Student: The target is a polymerase/histidinol phosphatase N-terminal domain-containing protein from Eubacteriales, possibly just one domain. The site is a largely hydrophobic set of strands bordered by loops and helices.

Target sequence: MYKRLELHNHTNESDASCTCRELTELMADDQVDAFALTDHNTISGHKKIQAILEETHLPISFIPGMEYTTYYGHILCLNLKEYVPWENINKHKPELLFLAARAKGALVGIAHPFSYGWPFARVAGL

Starting binder, 64 residues: GLVYMPLRVRVGDGRWQILELIVEKEDVENFRELIINALKKAHGDDDEEYVKKIKIEIEVYELN

The predicted pose of the binder on its target:
Amino acid sequence: MYKRLELHNHTNESDASCTCRELTELMADDQVDAFALTDHNTISGHKKIQAILEETHLPISFIPGMEYTTYYGHILCLNLKEYVPWENINKHKPELLFLAARAKGALVGIAHPFSYGWPFARVAGL
Amino acid sequence: GLVYMPLRVRVGDGRWQILELIVEKEDVENFRELIINALKKAHGDDDEEYVKKIKIEIEVYELN
Repeated sequence: MYKRLELHNHTNESDASCTCRELTELMADDQVDAFALTDHNTISGHKKIQAILEETHLPISFIPGMEYTTYYGHILCLNLKEYVPWENINKHKPELLFLAARAKGALVGIAHPFSYGWPFARVAGL
Repeated sequence: GLVYMPLRVRVGDGRWQILELIVEKEDVENFRELIINALKKAHGDDDEEYVKKIKIEIEVYELN
């Protein structure tokens, strides 16, 4: 039996139009098993989603993450619970951000390495 | 070293969605564990029979 995970999602905490509640409810309505919040350069949505899940008891798991914007592209971090201040890290050496996030216990990857765009989990028509 | 990890994910209308990452090779099993733990949390941590039914396929490719 296959499980469905959505590991790259944005809200209006950064550059998408949906709220954290709208995203969480859309994921549950689509029967997604787990989803990550990976807004650009912020973790402000993490506590909002955690509160929504405690309130609603929806049978879906939340993975806290972030997508860092760098000179060479985007770095996706999963299981990131603390903001890493990437603006203090040399933007021409994204490997330093990679190491800093991994030191905080995050799982880190270079997103879209071949210029392929991810479909956004958008609240279409909502 | 770095490896290419094209993780396949199902989209809600039956389409497959590929999450393409370049990750540290030693982190691949940690990604597997992250996925397993997220699924356990969604279902219920104490259902060991459910966890045994989870199958996660992760393919990695060496860069170069």

Tutor: All structures and outcomes here come from computer prediction, so real binding may differ. Each design makes replacements in the working design, the best binder so far.

Student: With V11→N, E20→F, F31→L and L34→K, is the binder predicted to attach better?

Tutor: No, less well. No reliable pose emerges, so the cause is unclear. Binder F31 and L34 originally meet target L107, and a charged lysine may suit that greasy patch poorly.

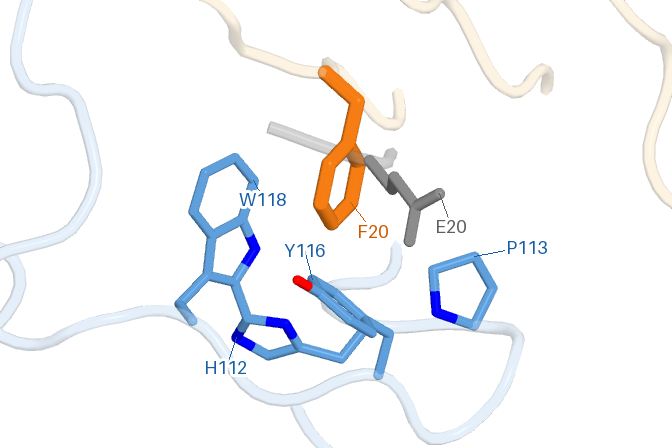
E20→F overlaid on the earlier pose near target H112 and P113, with the old side chain gray, the new orange and target residues blue. Dashes in these pictures mark polar contacts in a single prediction; the text counts only contacts that most of the models share.

Student: Could N30→D cost the binder some grip?

Tutor: No, the predicted grip stays about the same. Either side chain rests against target L107.

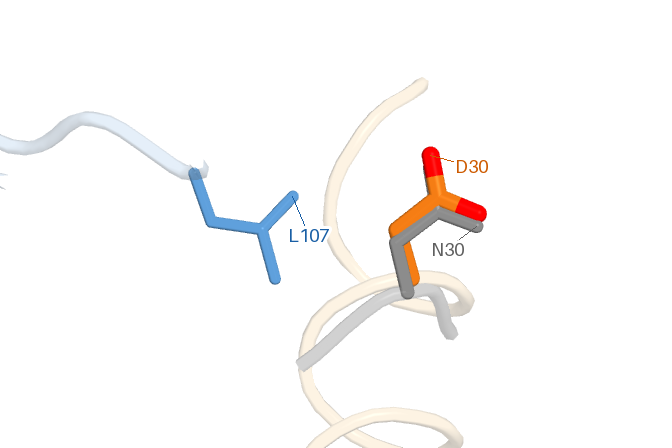
N30→D beside target L107.

Student: Would L7→M be expected to raise or lower binding?

Tutor: Raise it greatly, and this becomes the working design. Both side chains only graze the target's own L7, so the effect may be indirect: binder Y4, F31 and I35 gain contacts with target P113, V108 and L7, respectively.

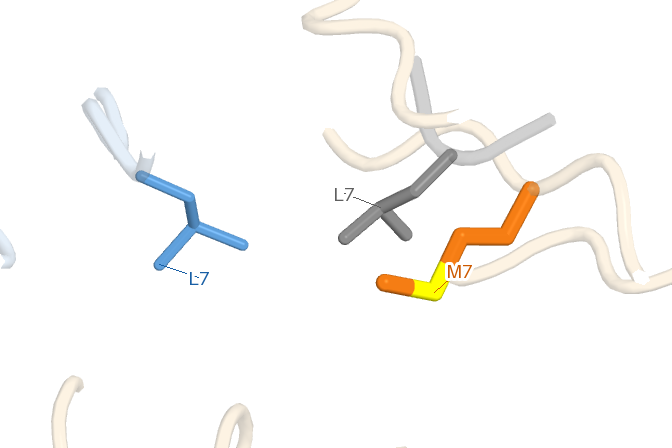
Binder L7→M beside target L7.

Student: Do Y4→N, R15→P, E24→I and V51→I improve predicted attachment?

Tutor: Yes, and they all carry forward. Binder P15 meets target Y2, removing a positive charge near target R4. Binder I24 keeps target F98 and R102 and adds L126. Position 4 loses its contacts, and 51 still has no steady ones. No single replacement can take the credit.

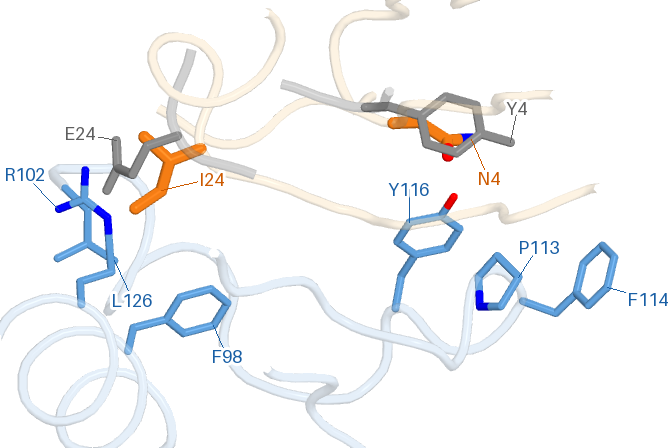
E24→I and Y4→N with target F98, R102, P113, F114 and L126.

Student: Might Y50→R loosen the grip?

Tutor: Yes, sharply, in the prediction. The tyrosine lies against target K3 and hydrogen-bonds to target D33. Arginine merely brushes K3, whose positive charge may repel it.

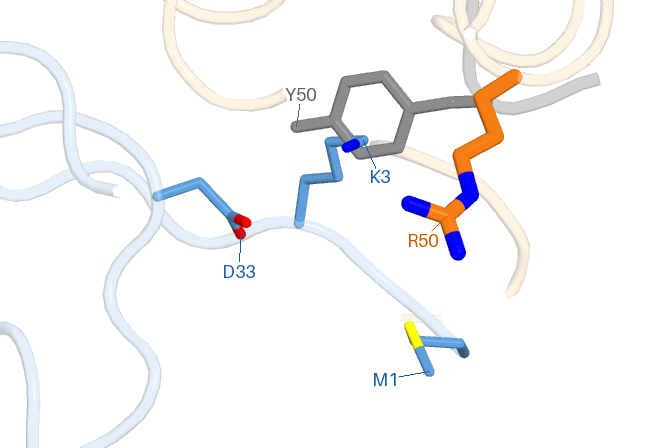
Y50→R near target K3 and D33.

Student: Should H43→K raise or lower predicted binding?

Tutor: Lower it greatly. Histidine also touches target K3 and hydrogen-bonds to target D33. Lysine loses that bond and brings like charges together, a plausible penalty.

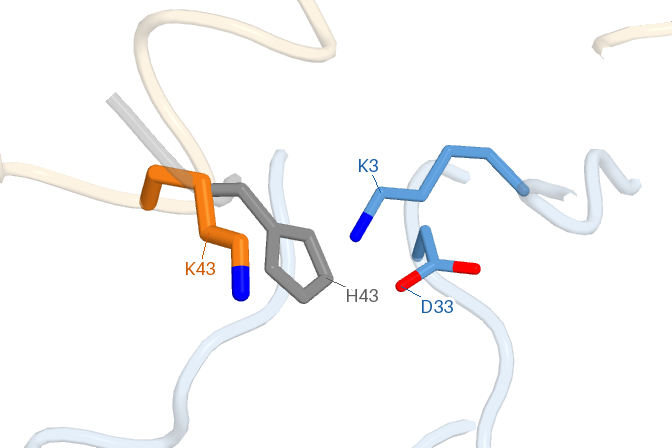
H43→K near target K3 and D33.

Student: Does the modelled binder attach better after F31→M?

Tutor: No, less well. Methionine keeps target L78 and L107 but loses V108. The broad aromatic ring probably fills this hydrophobic patch better.

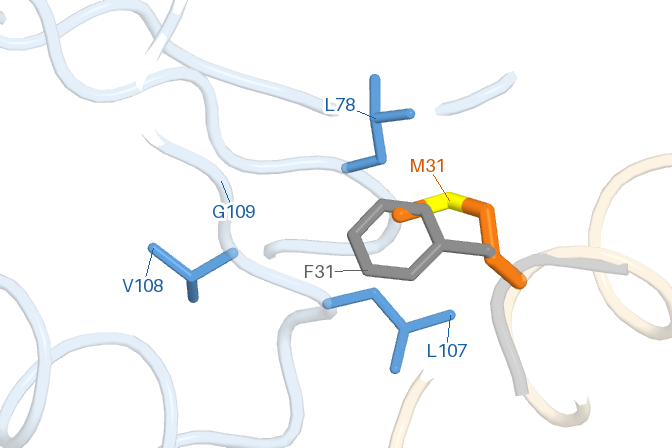
F31→M with target L78, L107 and V108.

Student: Could Q17→T weaken the hold?

Tutor: No, the predicted hold tightens, and this becomes the working design. Threonine keeps glutamine's contact with target L5 and adds a hydrogen bond to its backbone. Binder P15 also gains target M1 and K3, so the short polar side chain may help seat the neighboring loop.

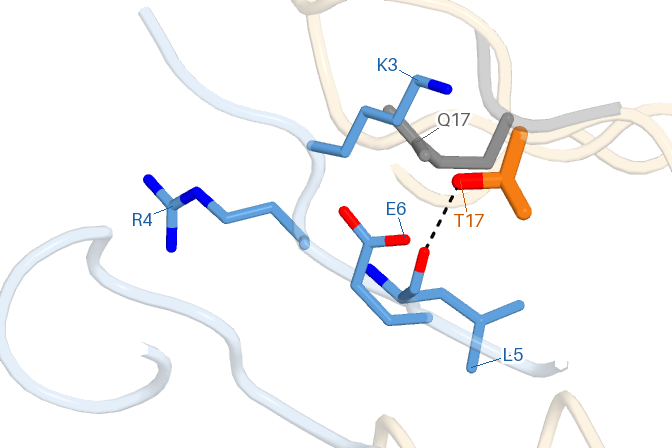
Q17→T beside target R4, L5 and E6.

Student: Which way would L2→V move predicted binding?

Tutor: Far down. Leucine reaches target V123 and L126, while valine makes no steady contact, presumably being too short.

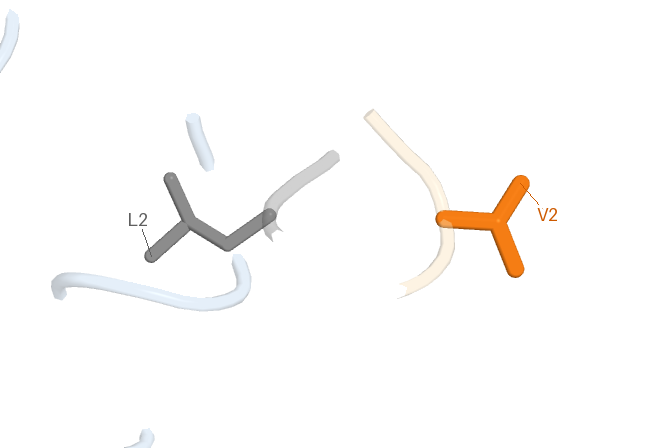
L2→V with the old binder overlaid on the new pose and no target residue near enough to draw.

Student: Is attachment expected to improve with N30→R?

Tutor: No, it is about as before. Contact with target L107 persists, and the like charge of nearby target R102 has little apparent effect.

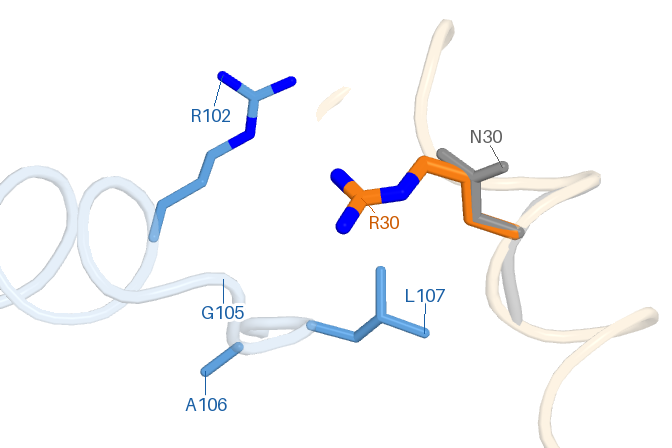
N30→R near target R102 and L107.

Student: Could I22→F, I24→E, E26→D and Y50→I cost some grip?

Tutor: Yes, the predicted grip loosens. Binder F22 keeps the backbone hydrogen bond to target I110, but its side chain leaves I110 for F114. Binder I50 loses the bond to target D33. Either could matter, while positions 24 and 26 change little in their contacts.

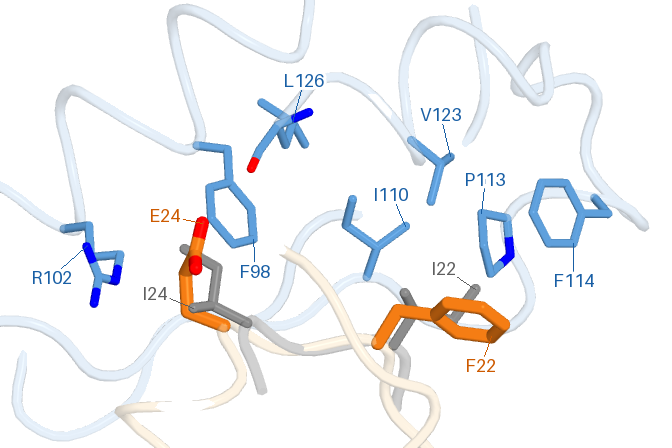
I22→F and I24→E with target F98, R102, I110, P113 and F114.

Student: Would I22→T, F31→L, L34→I and A38→M raise or lower expected binding?

Tutor: Lower it greatly, with a shifted pose. Binder T22 no longer nestles against target I110 and P113, binder L31 loses target L78 and V108, and binder I34 loses target L78 and L107. Binder M38 loses the hydrogen bond to target S61. Thinner hydrophobic contact may be responsible.

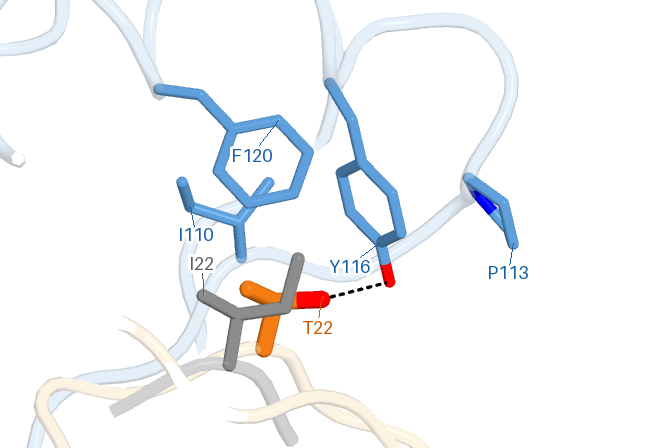
I22→T with target I110, P113 and F120.

Student: Do N4→M, V11→Q, I22→V and I35→Y help the modelled binder attach?

Tutor: No, it attaches far less well. Binder V22 keeps its partners and binder Y35 adds target L7, but binder Q11 loses target R4. The pose shifts, and binder L2 leaves target L126. The responsible replacement is uncertain.

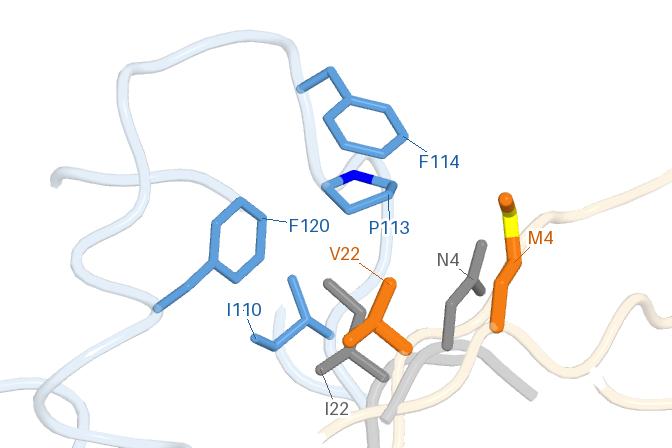
I22→V and N4→M with target I110, P113 and F114.

Student: Might P15→L cost grip?

Tutor: Yes, a great deal, by prediction. Proline sits against target M1, Y2 and K3, whereas leucine finds no steady partner. Binder T17 also loses its bond to target L5, suggesting that proline's rigid ring holds the loop in shape.

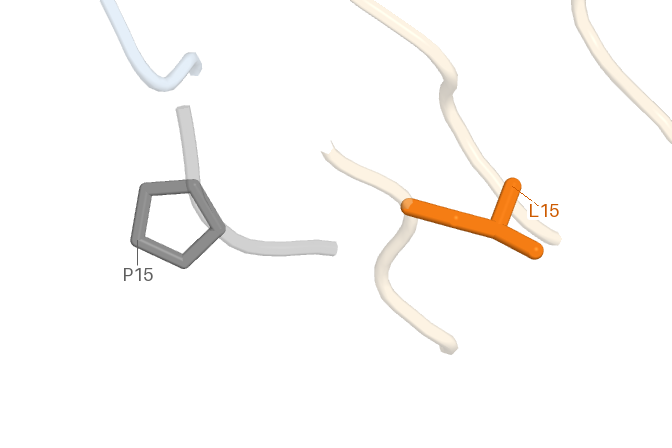
P15→L with the old binder overlaid on the new pose and no target residue near enough to draw.

Student: Should N4→R, L19→F, L34→M and Y50→R raise or lower predicted binding?

Tutor: Lower it. Binder F19 loses target L76 and binder R50 loses target D33, although binder M34 adds target I63. Y50→R is unfavorable alone, making it a likely contributor.

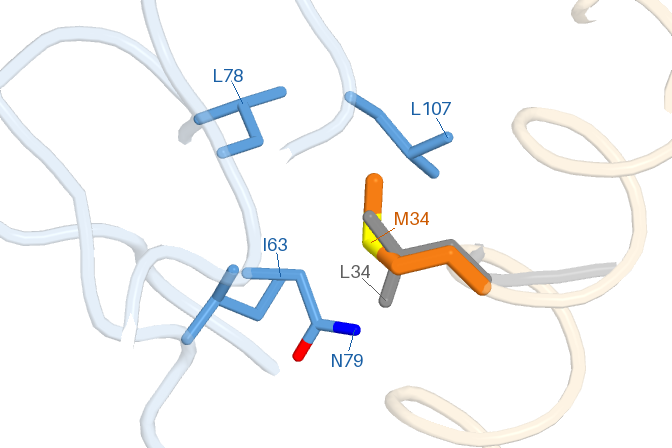
L34→M with target I63, L78, N79 and L107.

Student: Is attachment predicted to be better after V23→L?

Tutor: No, far worse. Valine only skims target V108 and G109. Leucine meets target L107, but the pose shifts and binder P15 loses target M1 and K3. There may be too little room for the larger side chain.

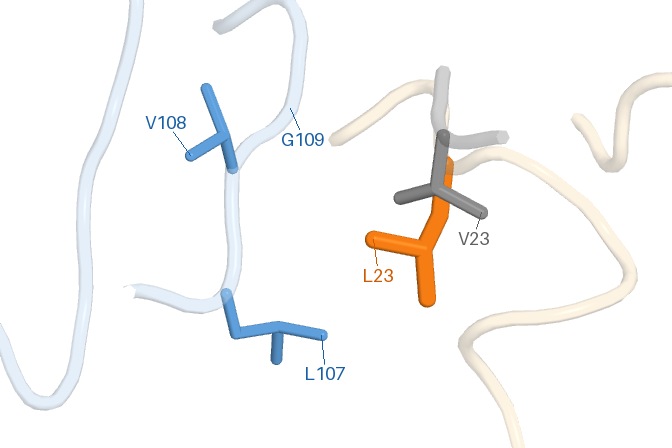
V23→L with target L107, V108 and G109.

Student: Could V11→D, E20→F, I35→L and N64→M loosen the hold?

Tutor: Yes, greatly, in the model. Binder D11 leaves target R4 and hydrogen-bonds to target H10, close to the like charge of target D15. Binder F20 gains target P113, but the pose shifts and binder P15 loses target M1 and Y2. The new contacts apparently fail to compensate.

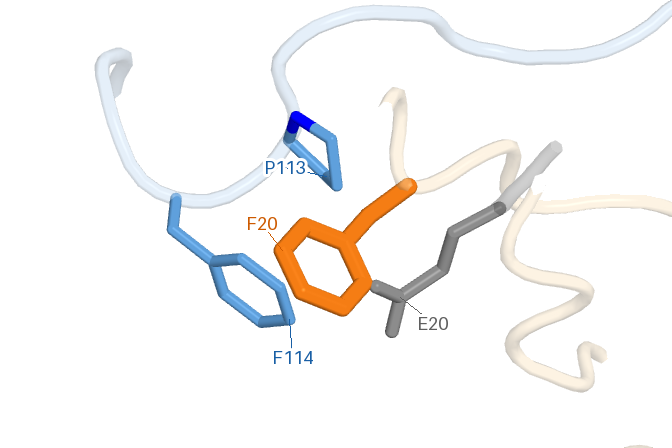
E20→F with target P113 and F114.

Student: Would L2→N, I24→L, D27→F and A38→Q be expected to raise or lower binding?

Tutor: Lower it greatly, again with a shifted pose. Binder N2 loses target V123 and L126, and binder F27 gives up the salt bridge to target R102. These losses may outweigh the hydrogen bond that binder Q38 adds to target S61.

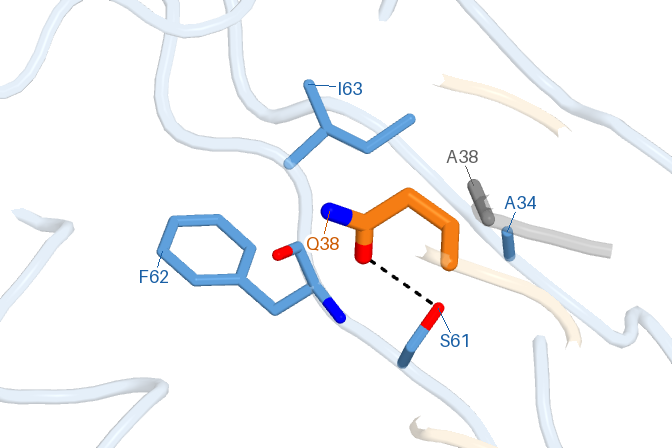
A38→Q with target S61, F62 and I63.

Student: Which design is best overall?

Tutor: The one carrying Y4→N, L7→M, R15→P, Q17→T, E24→I and V51→I. Its predicted binding is far better than the starting binder's, and its interface is modelled with confidence.

Final sequence: GLVNMPMRVRVGDGPWTILELIVIKEDVENFRELIINALKKAHGDDDEEYIKKIKIEIEVYELN

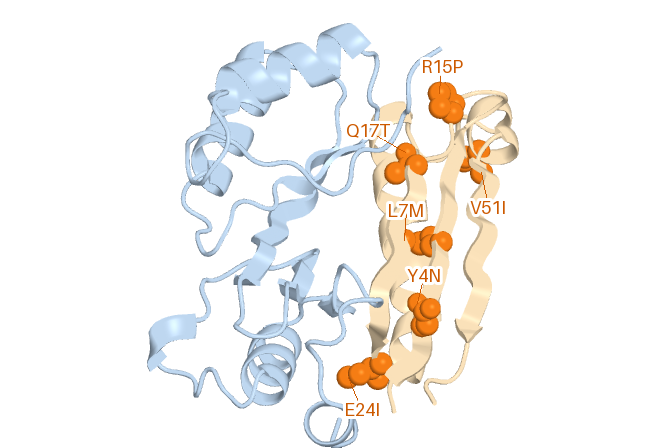
The final complex, with the target pale blue, the binder pale orange and side chains that differ from the start as orange spheres.

Student: So what does this target want from a binder?

Tutor: The predictions favor a well-fitted hydrophobic center. Binder L19, L21 and I22 cover target L76, I110 and their neighbors, with a backbone hydrogen bond to I110. Aromatic binder F31 and aliphatic L34 cover target L78 and L107, while binder L2 needs the length to reach target V123 and L126. Methionine is favored at binder position 7, for unclear reasons.

Around that center, they favor a rigid binder P15 against the target's N-terminus, and binder T17 hydrogen-bonding to the backbone of target L5. Binder H43 and Y50 supply hydrogen bonds to target D33, and binder D27 pairs with target R102. Binder position 30 tolerates either charge.

They disfavor positive side chains at binder positions 43 and 50 near target K3, leucine at 15 or 23, valine at 2, and giving up the ring at 31.